The target is a flavodoxin from Pediococcus: MEIAYFTHAEDGNTEILMRKIAGQLNLPTNRIIPKKPYPISYEALVERAKDEHEHSIFPEASINHEISDDVLILGTPIWFDELPNVVKRFLKEQLVAPRVIYPFCTSEGSGLGNSINELKAIFPDTEIKLGLAVQGSKVDKADQAVANWLEQLNLI

The starting design is a 64-residue minibinder: MRYRITLRADGFSFETVIDDITAAQVEAIGRQLHRDFARALGLDPDDLEFDPDDIDIKIERLAQ

Predicted structure:
């Protein structure tokens, strides 16, 4: 089992949540890296994410290590109630679908949005397990919610 | 049929999407997930002071 995740910034909310999950599971992590880095300023980030969403722009990304496990813990922010387009493209370009995905995300209040339904569309034969969403302002206090999510999944 | 179950409180959410399930089955799963989510927040769903309405649960039938 391995963790793959997208975050727009190394100090972003999804990175923080990922580190809590990885720490409780004692697992290595694997970052999905956009070929064109996202802007650091919040306003510029929102503007680019909105442009990608409204104009169906799917940026290219790479990953630090090729995904080799069929059980994936997948982390992403939720943008405009959906998976970011960079994540959608990255997942659609994978040659082998995972057998199982455990999704987690951060958002400003949309929860997971339509992301689980989108994952099922990208990987129709993959088992998508119970997902966790954490509001960005709550990530620092998410340790108990992460532990209980992992217990519910029988991962700890 | 396909259903989405979402549990939300206090900036945290659990969500799942289940295929090939009846409305009665999804209601039973939803009740169990509601209890599980309360425990995830550090609440005791068997406590007399627990208010189940502190956790929002939504069950949606999805188009396929």

The site centres on a target strand running from Gly131 to Gln135. The binder's second strand pairs with it through backbone hydrogen bonds and rests side chains on nearby target residues, including Leu112, Ile116 and Leu130. The binder's first strand extends arginines toward the target's stretch from Gly109 to Asn117, while its first helix meets target Asn148 and Gln152.

All structures here are computed, and each change in binding reflects a model's assessment of the interface rather than a measurement.

## Candidate 1: Glu15Tyr

Predicted binding to the target under Glu15Tyr is severely impaired. Binder Glu15, on the second strand, lies against target Leu112 and Ile116 and pairs its backbone with Gly131. With tyrosine, the model finds no reliable placement for the binder, perhaps because the ring is too bulky. The starting design remains the current lead.

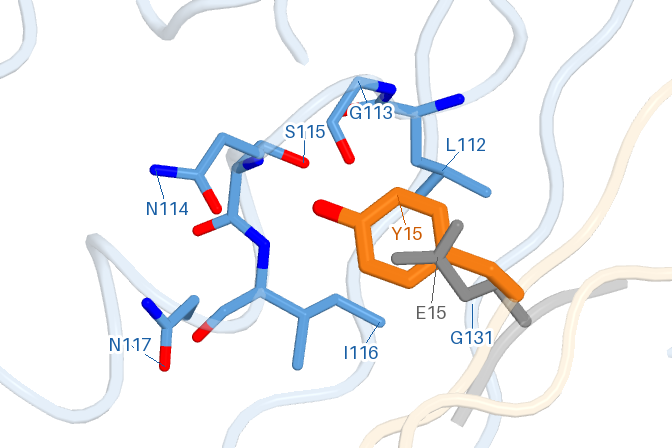
Glu15Tyr laid onto the earlier pose, with the old side chain gray, the new one orange, and target residues including Leu112, Ile116 and Gly131 blue. Only one of the repeated predictions is pictured each time, with dashes for its possible hydrogen bonds; the text goes by what most predictions agree on, which may be fewer bonds.

## Candidate 2: Asp36Leu/Ala40Leu

Introduced into the binder, Asp36Leu/Ala40Leu improves the predicted affinity. On the first helix, Leu36 still touches target Gln152 but gives up aspartate's hydrogen bond. Leu40 keeps the backbone bond to target Asn148 and reaches Leu130 and Gln152, while binder Thr16 loses contact with Leu130. Added nonpolar contact probably helps, and the pair is carried forward in the current lead.

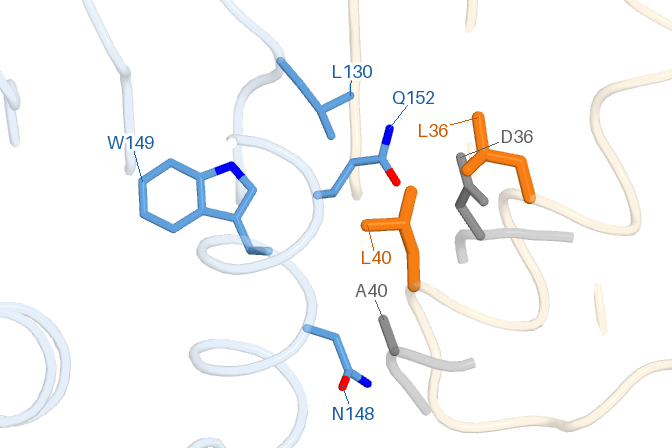
Asp36Leu/Ala40Leu beside target Leu130, Asn148, Trp149 and Gln152.

## Candidate 3: Glu15Asp

In the Glu15Asp variant, the binder's modelled hold on the target is much weaker, and no dependable complex emerges. Aspartate keeps the charge but is one methylene shorter, which suggests that position 15 needs length to reach target Leu112 and Ile116.

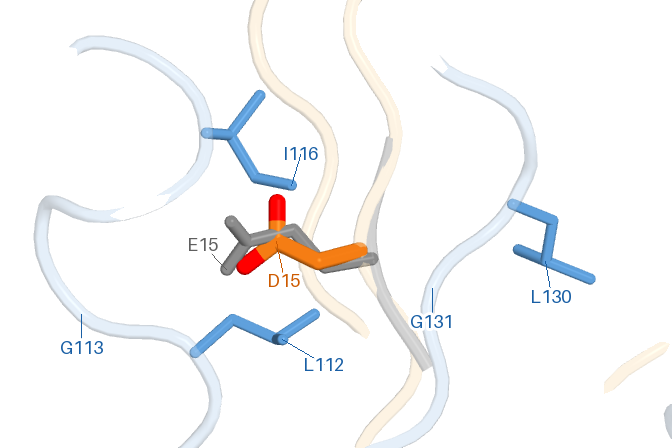
Glu15Asp near target Leu112, Ile116 and Gly131.

## Candidate 4: Asp19Ser

Computed binding under Asp19Ser is impaired. Binder Asp19, on the second strand, forms a salt bridge with target Lys120, whereas the short, neutral serine finds no lasting partner. Binder Leu36 and Leu62 also lose touch with target Gln152 and Asn117, respectively, although Thr16 regains target Leu130. The missing charge pair is the likeliest cause.

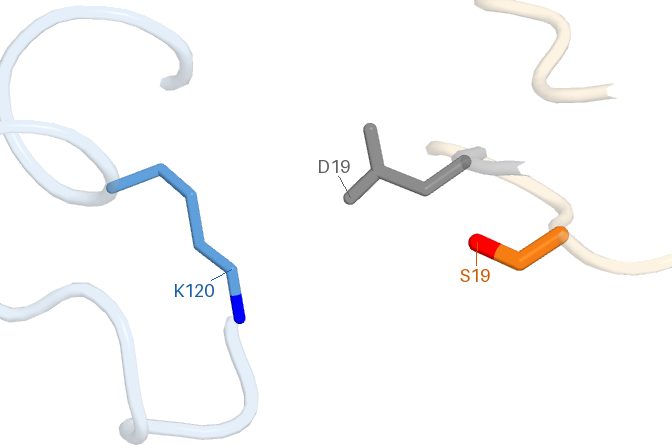
Asp19Ser opposite target Lys120.

## Candidate 5: Glu15Gln

Placed in the binder, Glu15Gln gives a higher predicted affinity. Glutamine matches glutamate's length and retains the contacts with target Leu112, Ile116 and Gly131. Its amide can also donate a hydrogen bond, and a new bond to the target backbone at Gly113 plausibly explains the gain. Gln15 joins the current lead.

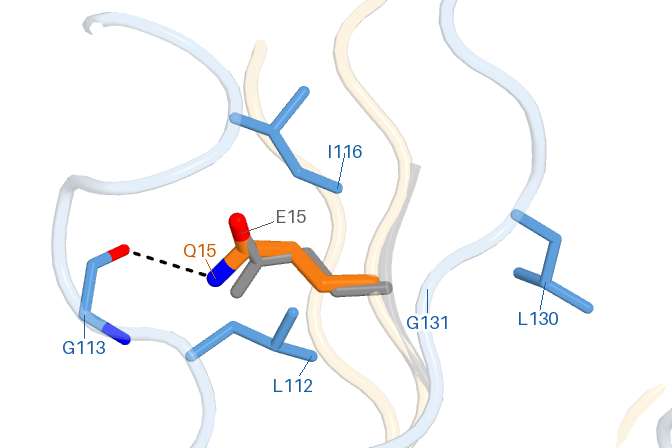
Glu15Gln with target Leu112, Gly113, Ile116 and Gly131.

## Candidate 6: Arg4Pro

In the Arg4Pro variant, the expected hold is far weaker, and the binder's position becomes uncertain. Arg4, on the first strand, hydrogen-bonds to target Asn114 and the Gly113 backbone. Proline cannot supply those bonds and, lacking a backbone NH, may also disturb the strand.

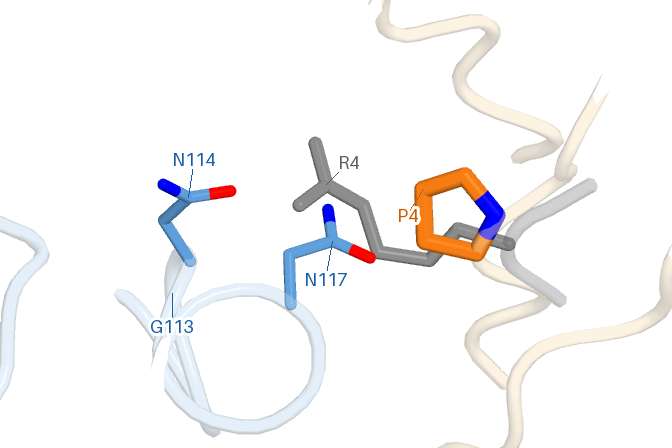
Arg4Pro near target Gly113, Asn114 and Asn117.

## Candidate 7: Arg2Leu

Binding under Arg2Leu is predicted to suffer. The first strand's Arg2 hydrogen-bonds to target Asn117, while leucine makes no persistent contact. Binder Asp19 also loses its bridge to target Lys120, and binder Leu62 leaves Asn117, so the arginine may steady this whole end of the interface.

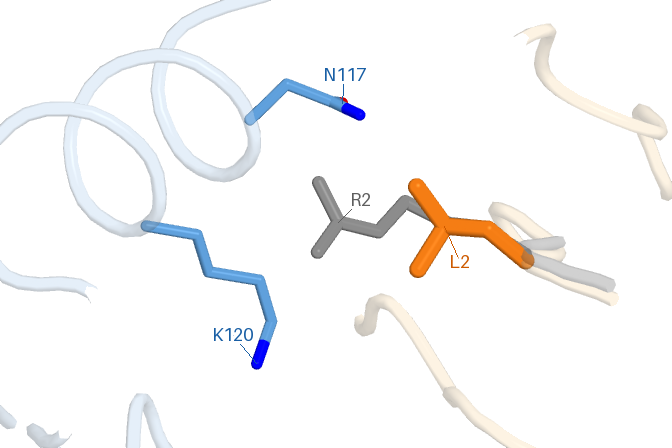
Arg2Leu beside target Asn117 and Lys120.

## Candidate 8: Arg8His

Introduced into the binder, Arg8His roughly conserves the computed affinity. Arg8, also on the first strand, hydrogen-bonds to the target backbone at Ser110, whereas histidine only grazes target Gly109. That bond seems dispensable, at least with histidine present. The current lead keeps arginine.

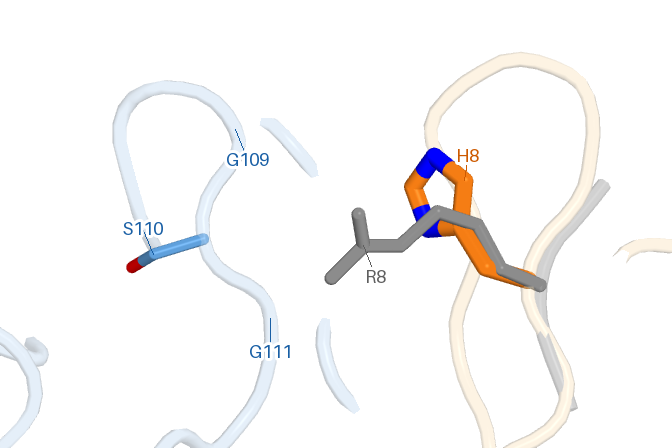
Arg8His alongside target Gly109, Ser110 and Gly111.

## Candidate 9: Arg2Tyr/Gln15Ala

With Arg2Tyr/Gln15Ala, the modelled hold is much weaker, and no trustworthy arrangement is found. The swaps remove the arginine that bonds to target Asn117 and the glutamine side chain that meets target Leu112, Gly113 and Ile116. Both losses could contribute, and their shares cannot be separated.

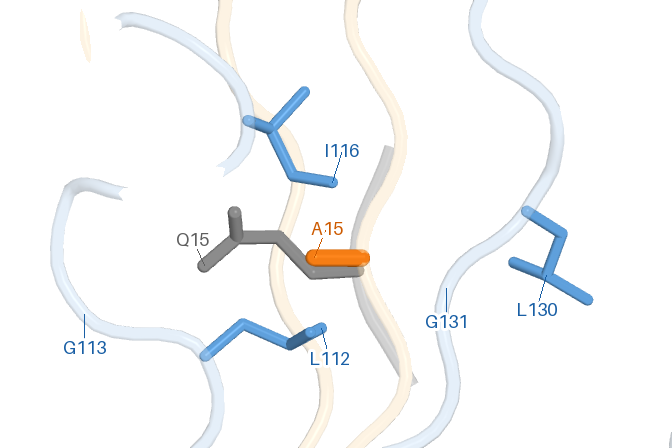
Gln15Ala near target Leu112, Gly113 and Ile116.

## Candidate 10: Gln15Glu/Leu40Arg

Predicted binding under Gln15Glu/Leu40Arg is severely impaired, with no convincing complex. Glutamate forfeits the amide that bonds to target Gly113, yet candidate 2 docks with Glu15 and differs only at position 40. This implicates Arg40, which may bring a charge against the target's nonpolar Leu130.

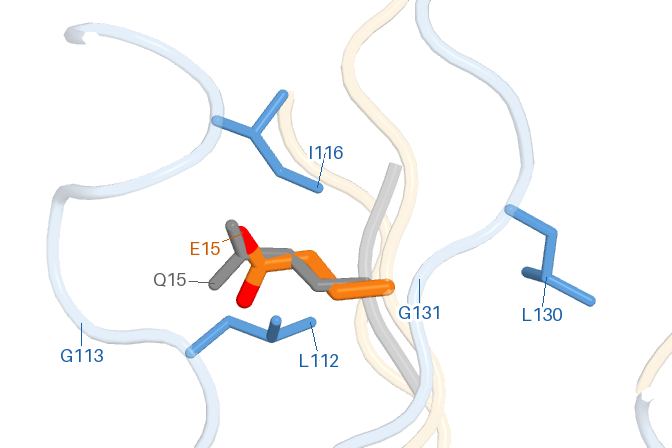
Gln15Glu with target Leu112, Gly113 and Ile116.

## Candidate 11: Phe12Tyr/Val17Ile

Built into the second strand, Phe12Tyr/Val17Ile leaves the expected affinity about the same. Tyr12 keeps the ring's contacts with target Val134, Lys138, Ala142 and Ala145 and adds a hydrogen bond to the Lys141 backbone. Ile17 retains target Ile116 and Lys120 and also reaches Asn117. These additions bring no evident benefit, and neither swap is kept.

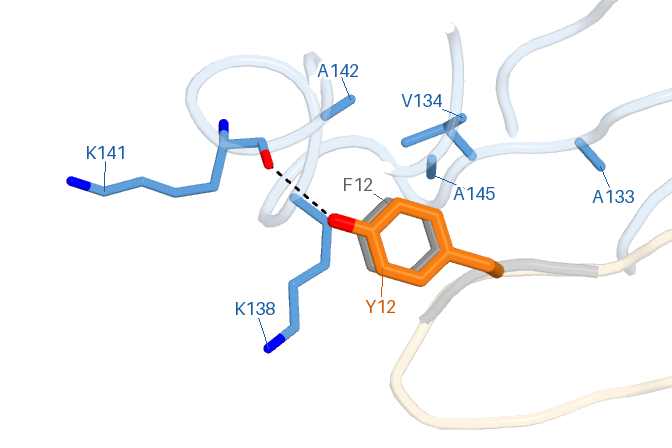
Phe12Tyr among target Val134, Lys138, Lys141, Ala142 and Ala145.

## Candidate 12: Arg4Met

In the Arg4Met variant, the computed hold is weaker. Methionine is long and flexible but lacks arginine's hydrogen-bond donors. The bonds to target Gly113 and Asn114 give way to a faint touch on Gly113, which probably accounts for the decline.

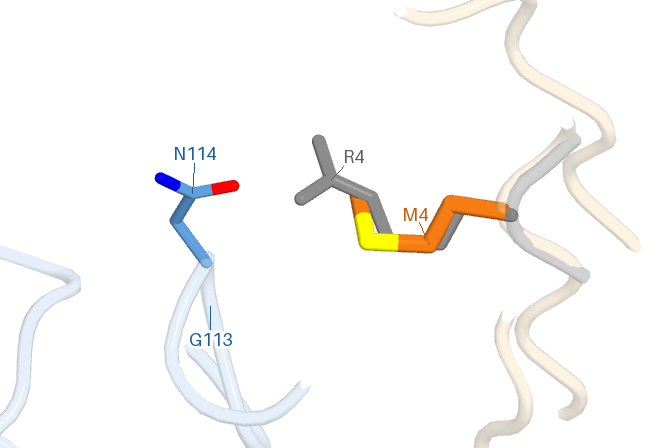
Arg4Met beside target Gly113 and Asn114.

## Candidate 13: Arg4Asn

Modelled binding under Arg4Asn is greatly impaired. Asparagine can donate hydrogen bonds, but it makes no stable contact in place of those with target Gly113 and Asn114. Taken with methionine and proline, this suggests that position 4 needs reach as well as polarity.

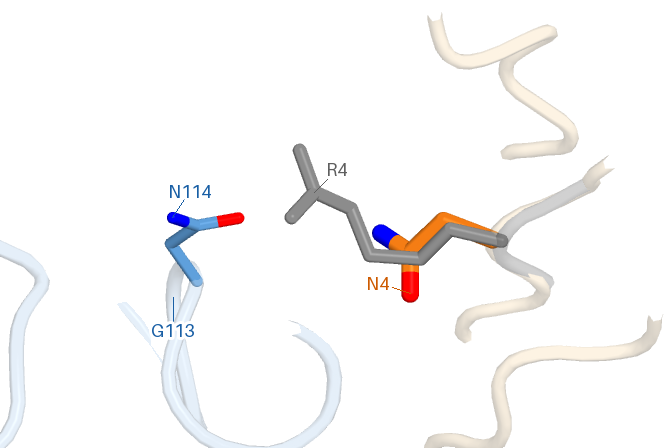
Arg4Asn with target Gly113 and Asn114.

## Candidate 14: Phe12Val

Introduced into the binder, Phe12Val gives a predicted affinity that is essentially conserved. Valine keeps contact with target Ala145 but loses Val134, Lys138 and Ala142. An aromatic ring thus appears optional here, though the current lead retains Phe12.

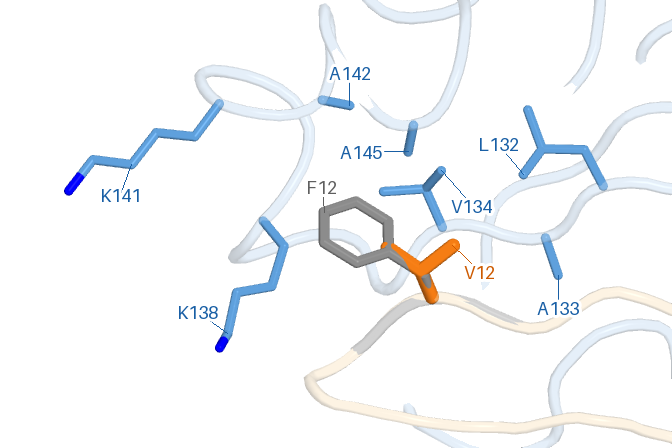
Phe12Val near target Val134, Lys138, Ala142 and Ala145.

## Candidate 15: Val17Lys/Leu36Met

In the Val17Lys/Leu36Met variant, the expected hold is far weaker, and the binder cannot be placed reliably. Binder Val17 rests on target Ile116 and Lys120, whereas binder Leu36 only brushes target Gln152. A lysine at position 17 could repel Lys120, but neither swap is tested alone.

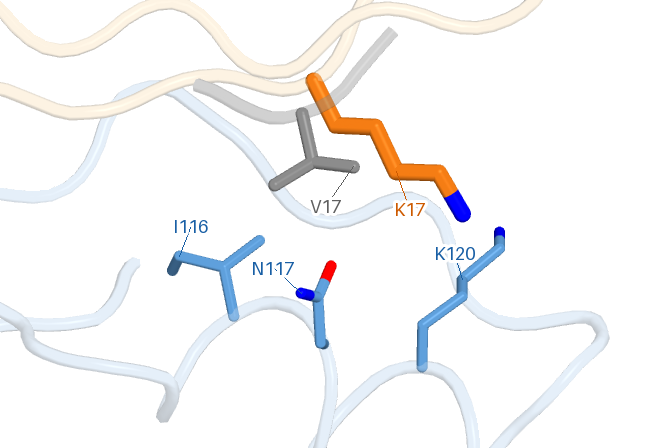
Val17Lys beside target Ile116, Asn117 and Lys120.

## Candidate 16: Phe14Val

Predicted binding under Phe14Val is greatly improved. On the second strand, Phe14 touches target Leu130, Leu132 and Trp149, and valine keeps only Leu130. Binder Leu40 now reaches Trp149, while binder Phe12 loses target Lys138. Removing the ring may let the helix settle against the target, although the contacts do not fully explain so large a gain. Val14 enters the current lead.

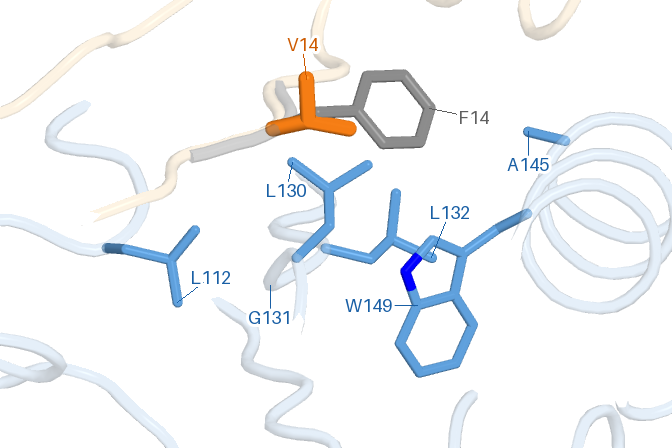
Phe14Val among target Leu130, Leu132, Ala145 and Trp149.

## Candidate 17: Arg8Gly/Arg39Ala

Placed in the binder, Arg8Gly/Arg39Ala badly compromises the computed affinity. Gly8 loses arginine's contact with target Ser110, while Ala39, on the first helix, preserves the backbone bond to target Asn148. Since histidine is tolerated at position 8, the lost hydrogen bond seems an insufficient explanation. Glycine may loosen the strand, or Arg39 may matter in ways the contacts miss.

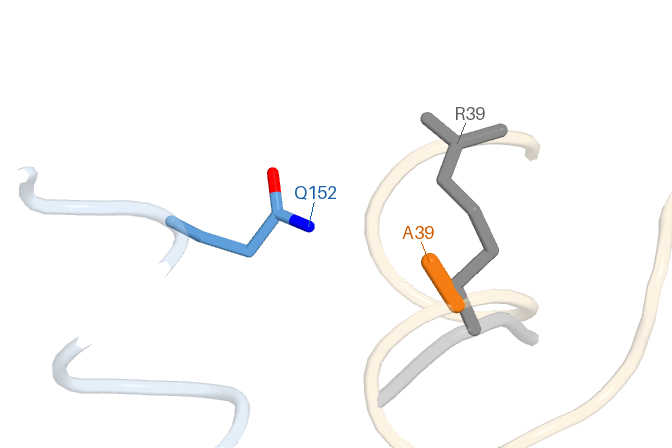
Arg39Ala near target Gln152.

## Candidate 18: Leu40Ala

In the Leu40Ala variant, the modelled hold is much weaker. Alanine still meets target Asn148 but no longer reaches Ala145 or Trp149. Binder Arg39 also loses its backbone bond to Asn148, though Phe12 regains target Lys138. This reversal isolates Leu40 and suggests that its nonpolar bulk matters, at least alongside Val14.

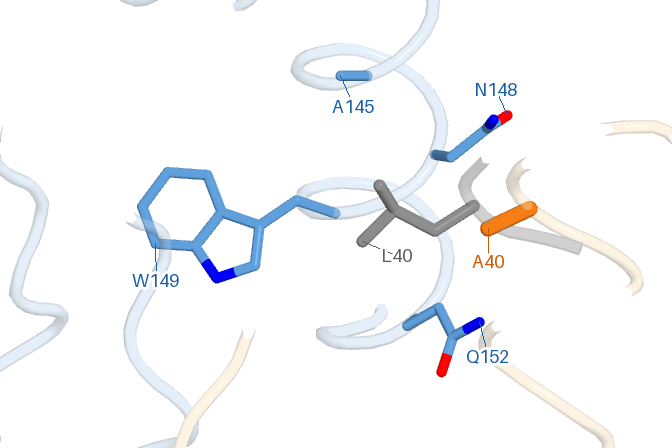
Leu40Ala with target Ala145, Asn148, Trp149 and Gln152.

## What the target favors

The best design is candidate 16, which carries Phe14Val/Glu15Gln/Asp36Leu/Ala40Leu and is predicted to bind far better than the start, with a confidently modelled interface.

Its sequence is: MRYRITLRADGFSVQTVIDDITAAQVEAIGRQLHRLFARLLGLDPDDLEFDPDDIDIKIERLAQ

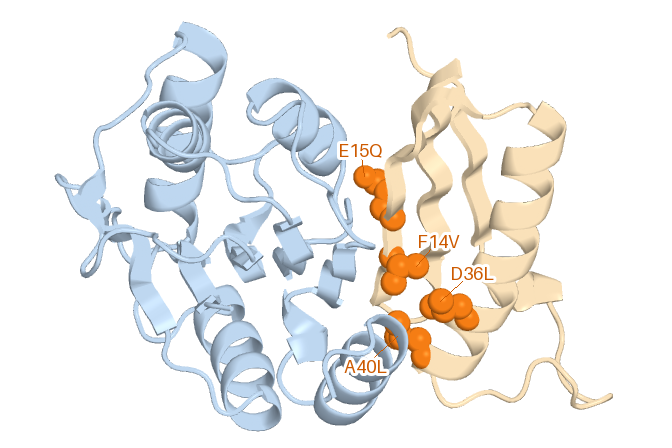
The final complex, with the target pale blue, the binder pale orange, and side chains that differ from the start as orange spheres.

The predictions favor a binder strand paired with the target's Gly131 to Gln135 edge, flanked by polar contacts and a nonpolar patch. For the polar contacts, they prefer glutamine at binder position 15, long enough to cover target Leu112 and Ile116 and able to bond to Gly113. They also prefer arginines at positions 2 and 4, reaching target Asn117 and Asn114, and aspartate at 19, opposite target Lys120.

At the nonpolar patch, they favor a small valine at binder position 14 together with leucine at 40, which covers target Ala145 and Trp149. Position 12 accepts either an aromatic ring or valine, position 8 tolerates histidine, and the separate value of Leu36 is unknown.

The predictions disfavor tyrosine or aspartate at binder position 15, proline, asparagine or methionine at 4, leucine at 2, serine at 19, and alanine or arginine at 40. Lysine in place of a branched nonpolar residue at 17 and glycine at 8 also warrant caution, although each appears only alongside another swap.